The target is an antitoxin Xre/MbcA/ParS-like toxin-binding domain-containing protein.

Target sequence: MYIDDLLKQDKFKELDTFLSEEMHKYAGNDLVKQMLKIWESEASARNWFYSKIIALGNKRPYDFCKEGKIKEVSNLLGRIEHGVYS

Starting nanobody binder, numbered sequentially along its chain: QVQLQESGGGLVQPGGSLRLSCAASGRTDSTNAGSWFRQAPGKEREFVAVALQIGNKTFYADSVQGRFTVSRDDAKNTVYLQMNSLKPEDTAVYYCAININVTFTEDNLYWGQGTQVTVSS

All structures and effects on binding described here are computed predictions, not laboratory measurements.

## Step 1: S30L, F59T, L109I

Binder S30 grazes target K52, F59 rests on target E14, L15 and F18, and L109 meets target L7. Do S30L, F59T and L109I cost us any predicted binding?

Result: No, predicted binding improves, and this variant becomes the parent, the design on which further mutations are made. T59 meets target K11, while L30 and I109 make little contact. Binder V102 gains target R46, and E106 gains a backbone hydrogen bond to target D4. These indirect gains may explain the improvement.

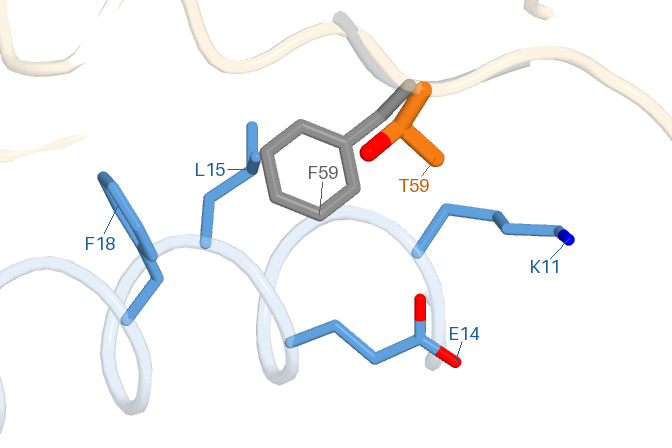
F59T beside target K11, E14, L15 and F18, with the old side chain gray, the new one orange and target residues blue. Here and below, any dashes link polar atoms that lie close in one sampled model; the description keeps to bonds found in a majority of the models.

## Step 2: T31I, V50L, Q53Y, K57F

Binder T31 has no steady partner, V50 touches target L15, Q53 hydrogen-bonds to target R60, and K57 lies against target F18. How do T31I, V50L, Q53Y and K57F change predicted binding?

Result: They erode it in the model. L50 and F57 reach more of the target, but Y53 loses the hydrogen bond and binder I54 leaves target L19. The added hydrophobic contact apparently cannot repay such losses.

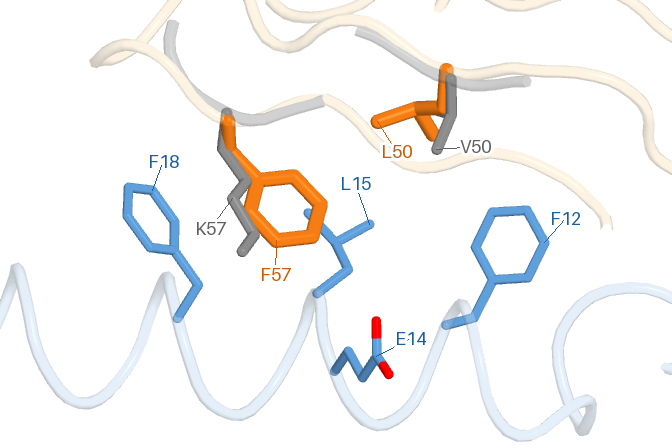
K57F and V50L with target F12, E14, L15 and F18.

## Step 3: L52S, G55P, K57R

In the binder's CDR2 loop, L52 covers target L15, F18 and L19, G55 skims target F18 and Y62, and K57 meets target F18. With L52S, G55P and K57R, does predicted binding go down?

Result: Yes, sharply, and no reliable complex is predicted. Serine may leave a hydrophobic patch uncovered, and proline may distort the loop.

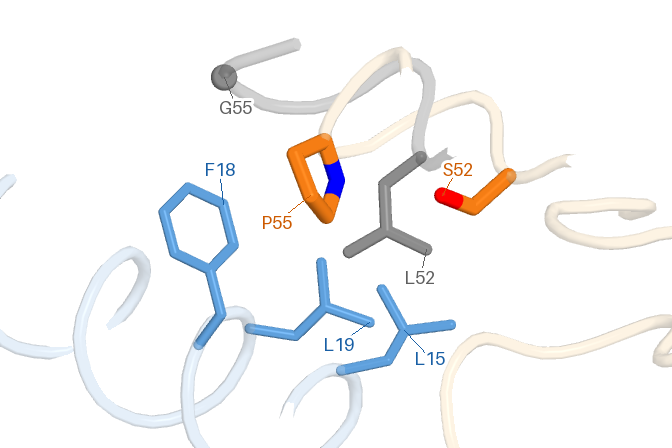
L52S and G55P with target L15, F18 and L19.

## Step 4: Q53L, G55P, K57R, T59F

Binder Q53 hydrogen-bonds to target R60, G55 and K57 lie by target F18, and T59 touches target K11. How does predicted binding shift with Q53L, G55P, K57R and T59F?

Result: It shifts far downward, leaving the modelled placement uncertain. Leucine cannot make glutamine's side-chain hydrogen bond, though G55P and K57R, shared with step 3, are also suspects.

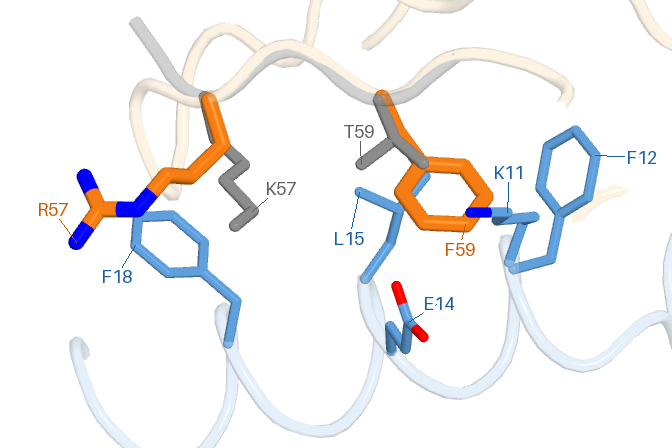
T59F and K57R, overlaid on the parent's pose, near target K11, E14, L15 and F18.

## Step 5: G55P, T59F

Binder G55 lightly touches target F18 and Y62, and T59 rests on target K11. Given just G55P and T59F, would the binder be expected to hold on more firmly?

Result: No, much less firmly, with no dependable arrangement predicted. The starting design docked with F59, so proline is the likelier cause, perhaps because it forbids backbone angles that glycine allows.

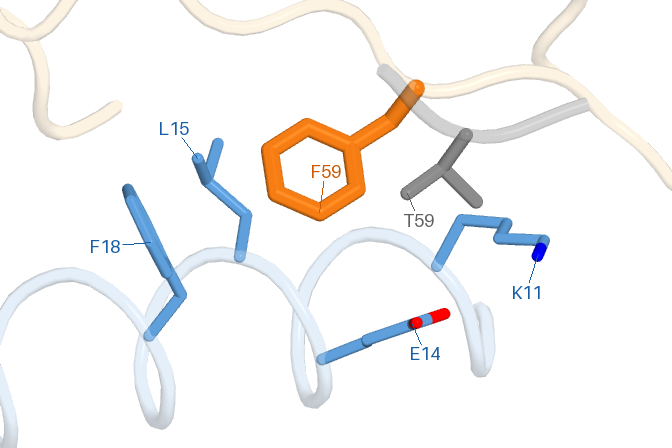
T59F with target K11, E14, L15 and F18.

## Step 6: N32L, T59F, T103I

Binder N32 brushes target Y50, T59 meets target K11, and T103 grazes target N47. True or false: with N32L, T59F and T103I, predicted binding about equals the parent's?

Result: False; the variant is predicted to bind far worse. L32 meets target R60, I103 meets target N47, and F59 regains its original partners. However, binder V50, L52 and V102 lose target L15, L19 and R46 respectively, suggesting that the new contacts come at the expense of central packing.

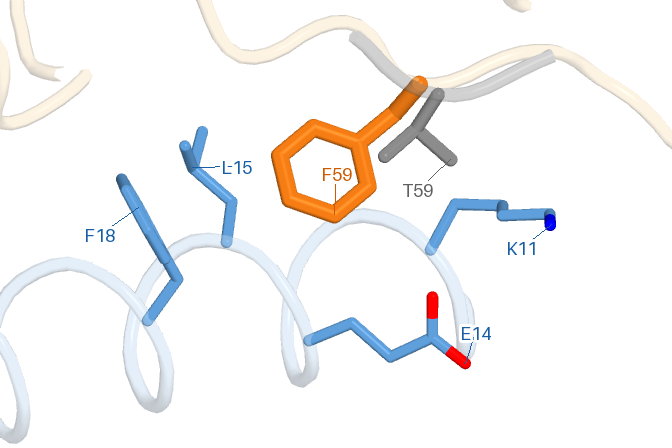
T59F among target K11, E14, L15 and F18.

## Step 7: G55I, F104Y, T105N

Binder G55 borders target F18 and Y62. In CDR3, F104 presses on target F12 and L15, and T105 skims target D4 and L7. Do G55I, F104Y and T105N cost any predicted binding?

Result: Yes, a great deal, and the model cannot place the binder with confidence. Crowding at position 55 or a hydroxyl in hydrophobic surroundings could be responsible.

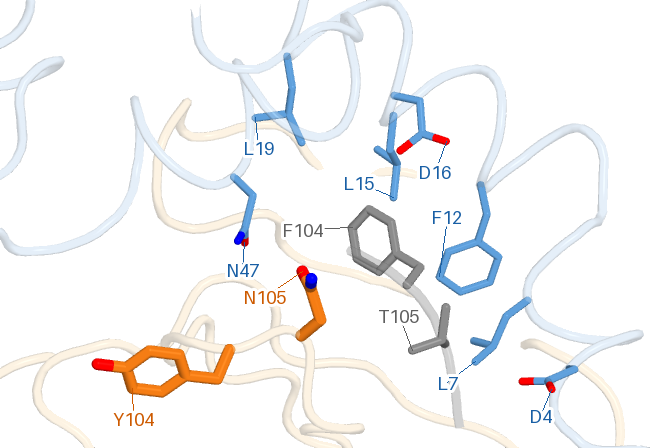
F104Y and T105N, overlaid on the parent's pose, near target D4, L7, F12 and L15.

## Step 8: G55P, T103I

Binder G55 only just reaches target F18 and Y62, as T103 does target N47. What do G55P and T103I do to predicted binding?

Result: They erode it severely, and no convincing complex is predicted. I103 allowed docking in step 6, so suspicion again falls on proline.

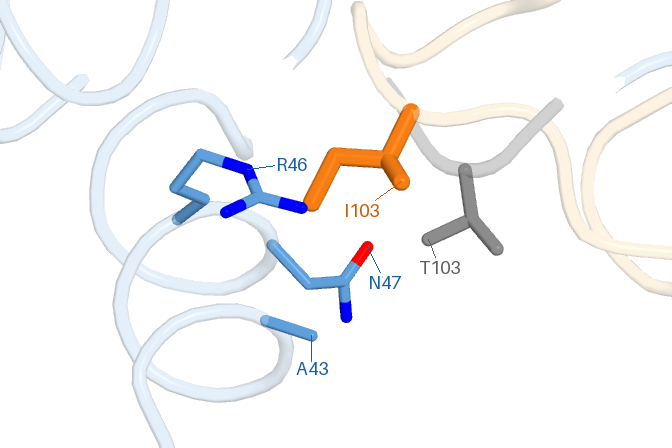
T103I with target A43, R46 and N47.

## Step 9: L52A, I54V, T59F

Binder L52 covers target L15, F18 and L19, I54 nestles among target L19, E22, Y50 and Y62, and T59 meets target K11. After L52A, I54V and T59F, does predicted binding fall?

Result: Yes, it falls in the model. V54 keeps the same partners and F59 reaches target E14 and L15, but A52 retains only a faint touch on target L15. Lost packing at position 52 is a plausible cause.

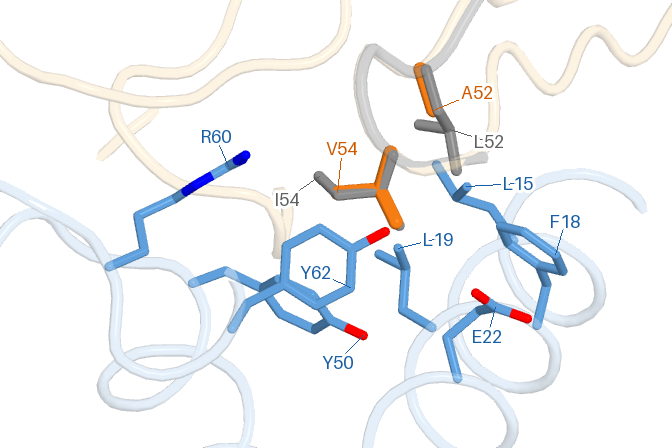
I54V and L52A with target L15, F18, L19, E22, Y50 and Y62.

## Step 10: G55Y, F104Q, E106L

Binder G55 skims target F18 and Y62, and F104 covers target F12 and L15. Binder E106 touches target I3 and makes a backbone hydrogen bond to target D4, despite their like charges. Which way does predicted binding shift with G55Y, F104Q and E106L?

Result: Steeply downward, with no trustworthy placement predicted. Any relief of charge repulsion seems outweighed by replacing the glycine, the phenylalanine or both.

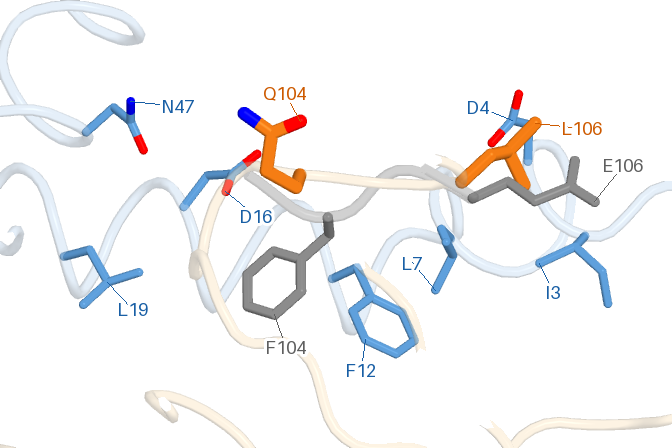
E106L and F104Q, overlaid on the parent's pose, near target I3, D4, L7 and F12.

## Step 11: D29E, I54L, G55S

Binder D29 grazes target K52, I54 contacts target L19, E22, Y50 and Y62, and G55 brushes target F18 and Y62. Would D29E, I54L and G55S give a firmer predicted hold?

Result: No, a far weaker one, and the computed complex is unreliable. Even serine may be too much at position 55, or position 54 may need isoleucine's branching close to the backbone.

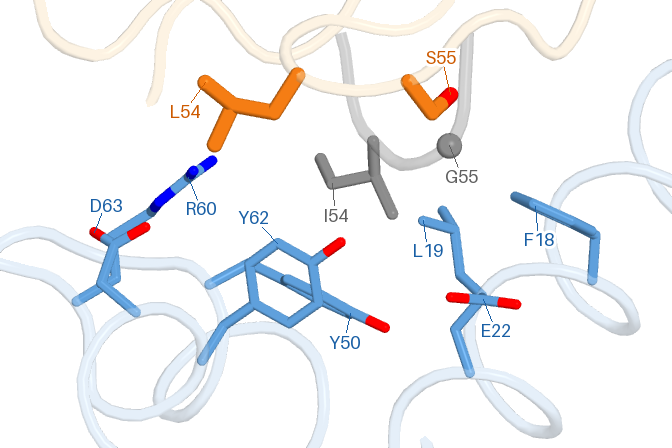
I54L and G55S, overlaid on the parent's pose, near target F18, L19, E22, Y50 and Y62.

## Step 12: T31S, F104Y, E106D

Binder T31 lacks a steady contact, F104 rests on target F12 and L15, and E106 engages target I3 and D4. True or false: T31S, F104Y and E106D leave predicted binding about level?

Result: False; predicted binding is worse. Y104 trades target L15 for L7, and D106 lacks the backbone hydrogen bond to target D4. These losses may outweigh a new salt bridge between binder K57 and target E14.

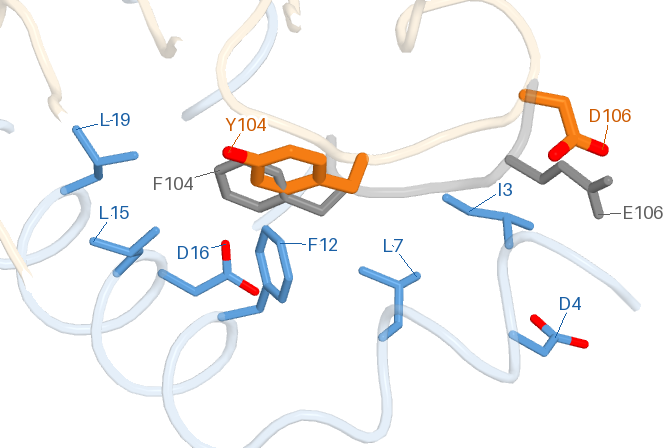
F104Y and E106D with target I3, D4, L7, F12 and L15.

## Step 13: I54K, V102I

Binder I54 and V102 both lean on target L19 and Y50, with I54 also reaching target E22 and Y62, and V102 target R46. Is there a predicted cost to I54K and V102I?

Result: Yes, a large loss of binding is predicted, with no clear docking position. Burying lysine's charge may be costly even near target E22, and isoleucine may crowd position 102.

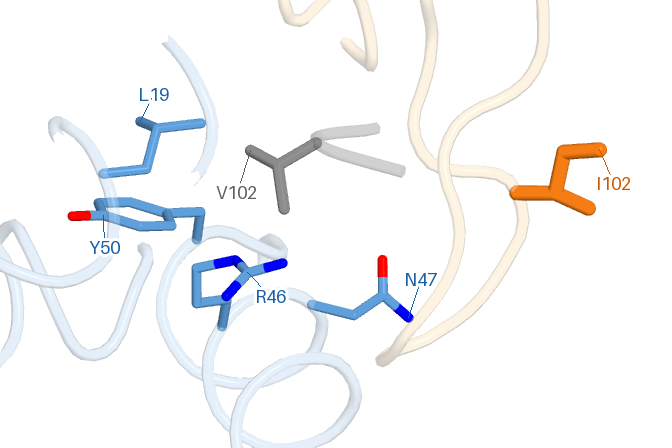
V102I, overlaid on the parent's pose, near target L19, R46, N47 and Y50.

## Step 14: Q53F, K57T, N101H, I109P

Binder Q53 and N101 hydrogen-bond to target R60 and N47 respectively, K57 meets target F18, and I109 grazes target L7. How do Q53F, K57T, N101H and I109P affect predicted binding?

Result: They weaken it greatly, and the model settles on no credible complex. Lost hydrogen bonds or a proline-strained CDR3 are possible causes that this step cannot separate.

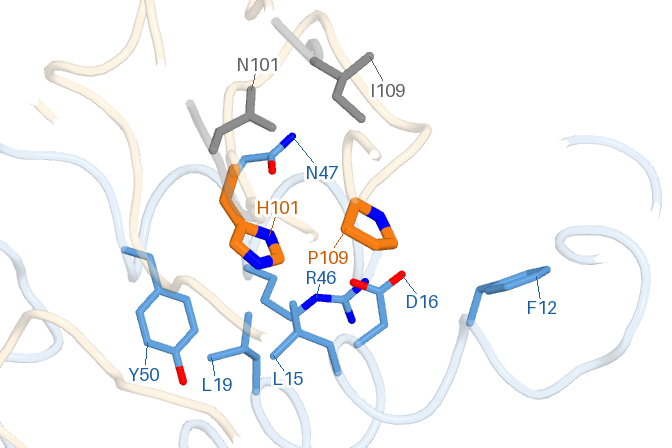
N101H and I109P with target F12, L15, L19, R46, N47 and Y50.

## Step 15: I54V, K57R, T103I, I109M

Binder I54 sits among target L19, E22, Y50 and Y62, and K57 meets target F18. Binder T103 and I109 skim target N47 and L7 respectively. With I54V, K57R, T103I and I109M, does predicted binding drop?

Result: No, it is predicted to rise, and this variant replaces the parent from step 1. V54 and R57 keep the old partners, while I103 and M109 settle against target N47 and L7. That fuller packing may supply the gain, though no mutation is tested alone.

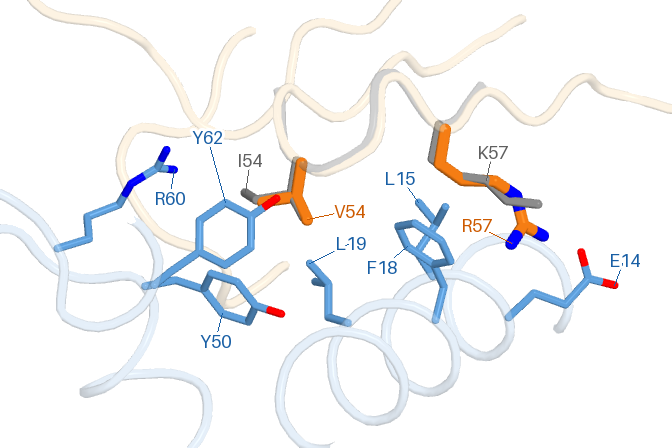
I54V and K57R with target E14, F18, L19, Y50 and Y62.

## Step 16: N32Q, T59F, V102F, I103V

In this parent, N32 hydrogen-bonds to target R60, T59 meets target K11, V102 contacts target L19, R46 and Y50, and I103 rests on target N47. How does predicted binding move with N32Q, T59F, V102F and I103V?

Result: It moves downward in the model. Q32 bonds to the backbone of target Y50 and F59 recovers its original partners, but F102 loses target R46, V103 loosens, and binder E106 leaves target I3 and D4. The larger ring at 102 may displace CDR3.

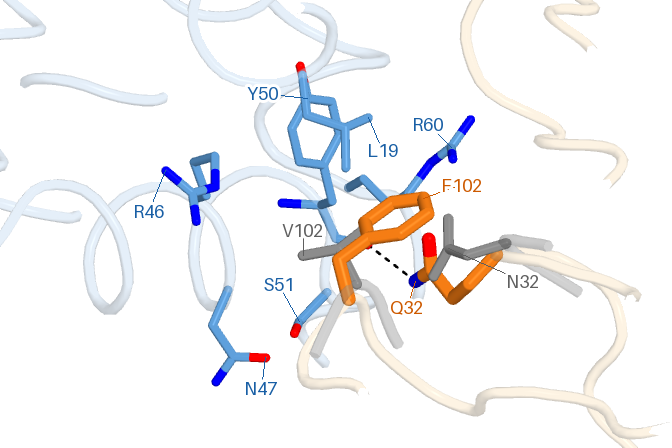
V102F and N32Q with target L19, R46, Y50 and R60.

## Step 17: N32L, I100Y

Binder N32, in CDR1, hydrogen-bonds to target R60, while I100, in CDR3, has no lasting target contact. With N32L and I100Y, would the predicted grip be firmer?

Result: Yes, it is predicted to be firmer, and this variant becomes the parent. L32 only brushes target Y50 and R60, and Y100 finds no steady partner, so their own contacts do not explain the gain. Binder F37 gains target F12 and F104 gains target L19, suggesting an indirect effect.

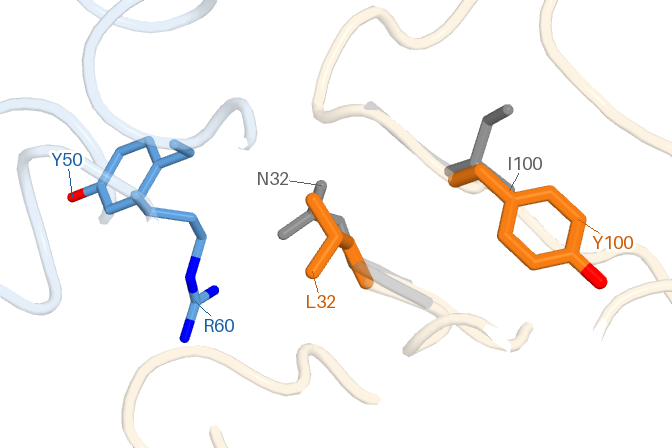
N32L and I100Y with target Y50 and R60.

## Step 18: L30V, I103L, F104D, T105F

Binder L30 grazes target K52 and R60, I103 meets target N47, F104 covers target F12, L15 and L19, and T105 skims target D4 and L7. True or false: a variant with L30V, I103L, F104D and T105F matches the parent in predicted binding?

Result: False; it is predicted to bind far worse. V30 makes a backbone hydrogen bond to target K52, L103 moves to target L19 and R46, and F105 reaches target L7 and F12. D104 makes no stable contact, probably because its charge suits that hydrophobic patch poorly.

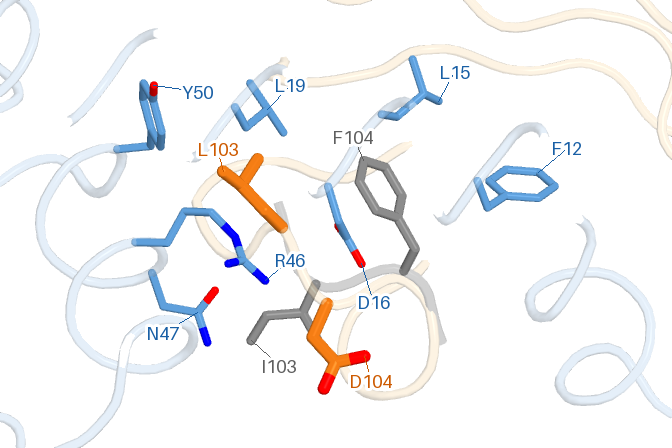
I103L and F104D with target F12, L15, L19, R46 and N47.

## Step 19: L52Y, G55Y

Binder L52 lies across target L15, F18 and L19, and G55 borders target F18 and Y62. Do L52Y and G55Y cost us predicted binding?

Result: Yes, heavily, and the modelled complex is no longer reliable. Two large rings probably overfill the space around CDR2.

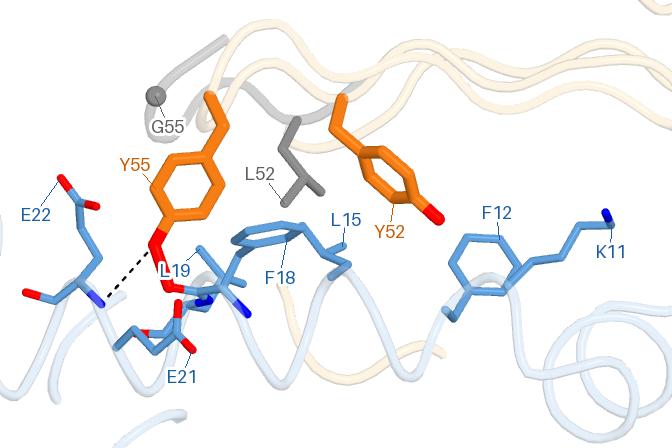
L52Y and G55Y with target L15, F18, L19 and E22.

## What the target wants

The best design comes from step 17 and is predicted to bind far better than the start, with a confidently modelled interface. It carries S30L, N32L, I54V, K57R, F59T, I100Y, T103I and L109M, accumulated in steps 1, 15 and 17.

Final sequence: QVQLQESGGGLVQPGGSLRLSCAASGRTDLTLAGSWFRQAPGKEREFVAVALQVGNRTTYADSVQGRFTVSRDDAKNTVYLQMNSLKPEDTAVYYCAINYNVIFTEDNMYWGQGTQVTVSS

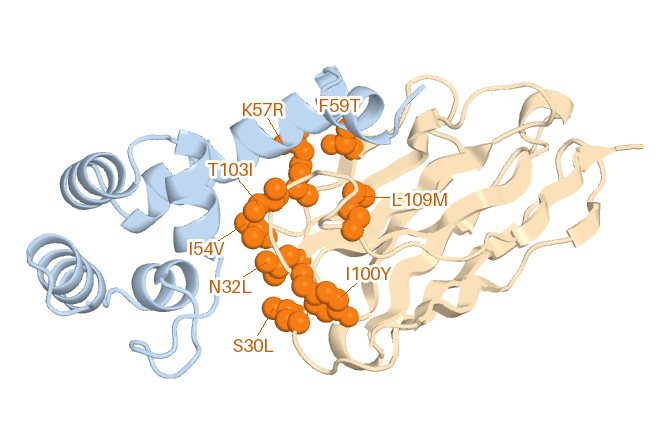
The final complex, with the target pale blue, the binder pale orange and side chains that differ from the start as orange spheres.

The predictions favor well-fitted hydrophobic cover for target F12, L15, F18, L19 and Y50. On the binder, that means leucine at 52, phenylalanine at 104, valine at 50 and 102, and valine or isoleucine at 54. Framework F37, F47 and W111 extend this surface, while I103 and M109 rest against target N47 and L7.

Polar contacts surround this core. Binder Q53 hydrogen-bonds to target R60, R57 and D62 form salt bridges with target E14 and K11, and Y60 and E106 make backbone hydrogen bonds to target K11 and D4.

Because mutations always come in groups, lessons about single positions remain inferences. Still, every variant that replaces binder G55 loses a reliable complex, and every one that restores F59 falls below its parent. The predictions favor keeping G55, T59 and Q53, and avoiding much smaller or larger side chains at 52, extra bulk at 102, and polar or charged groups at 54 and 104.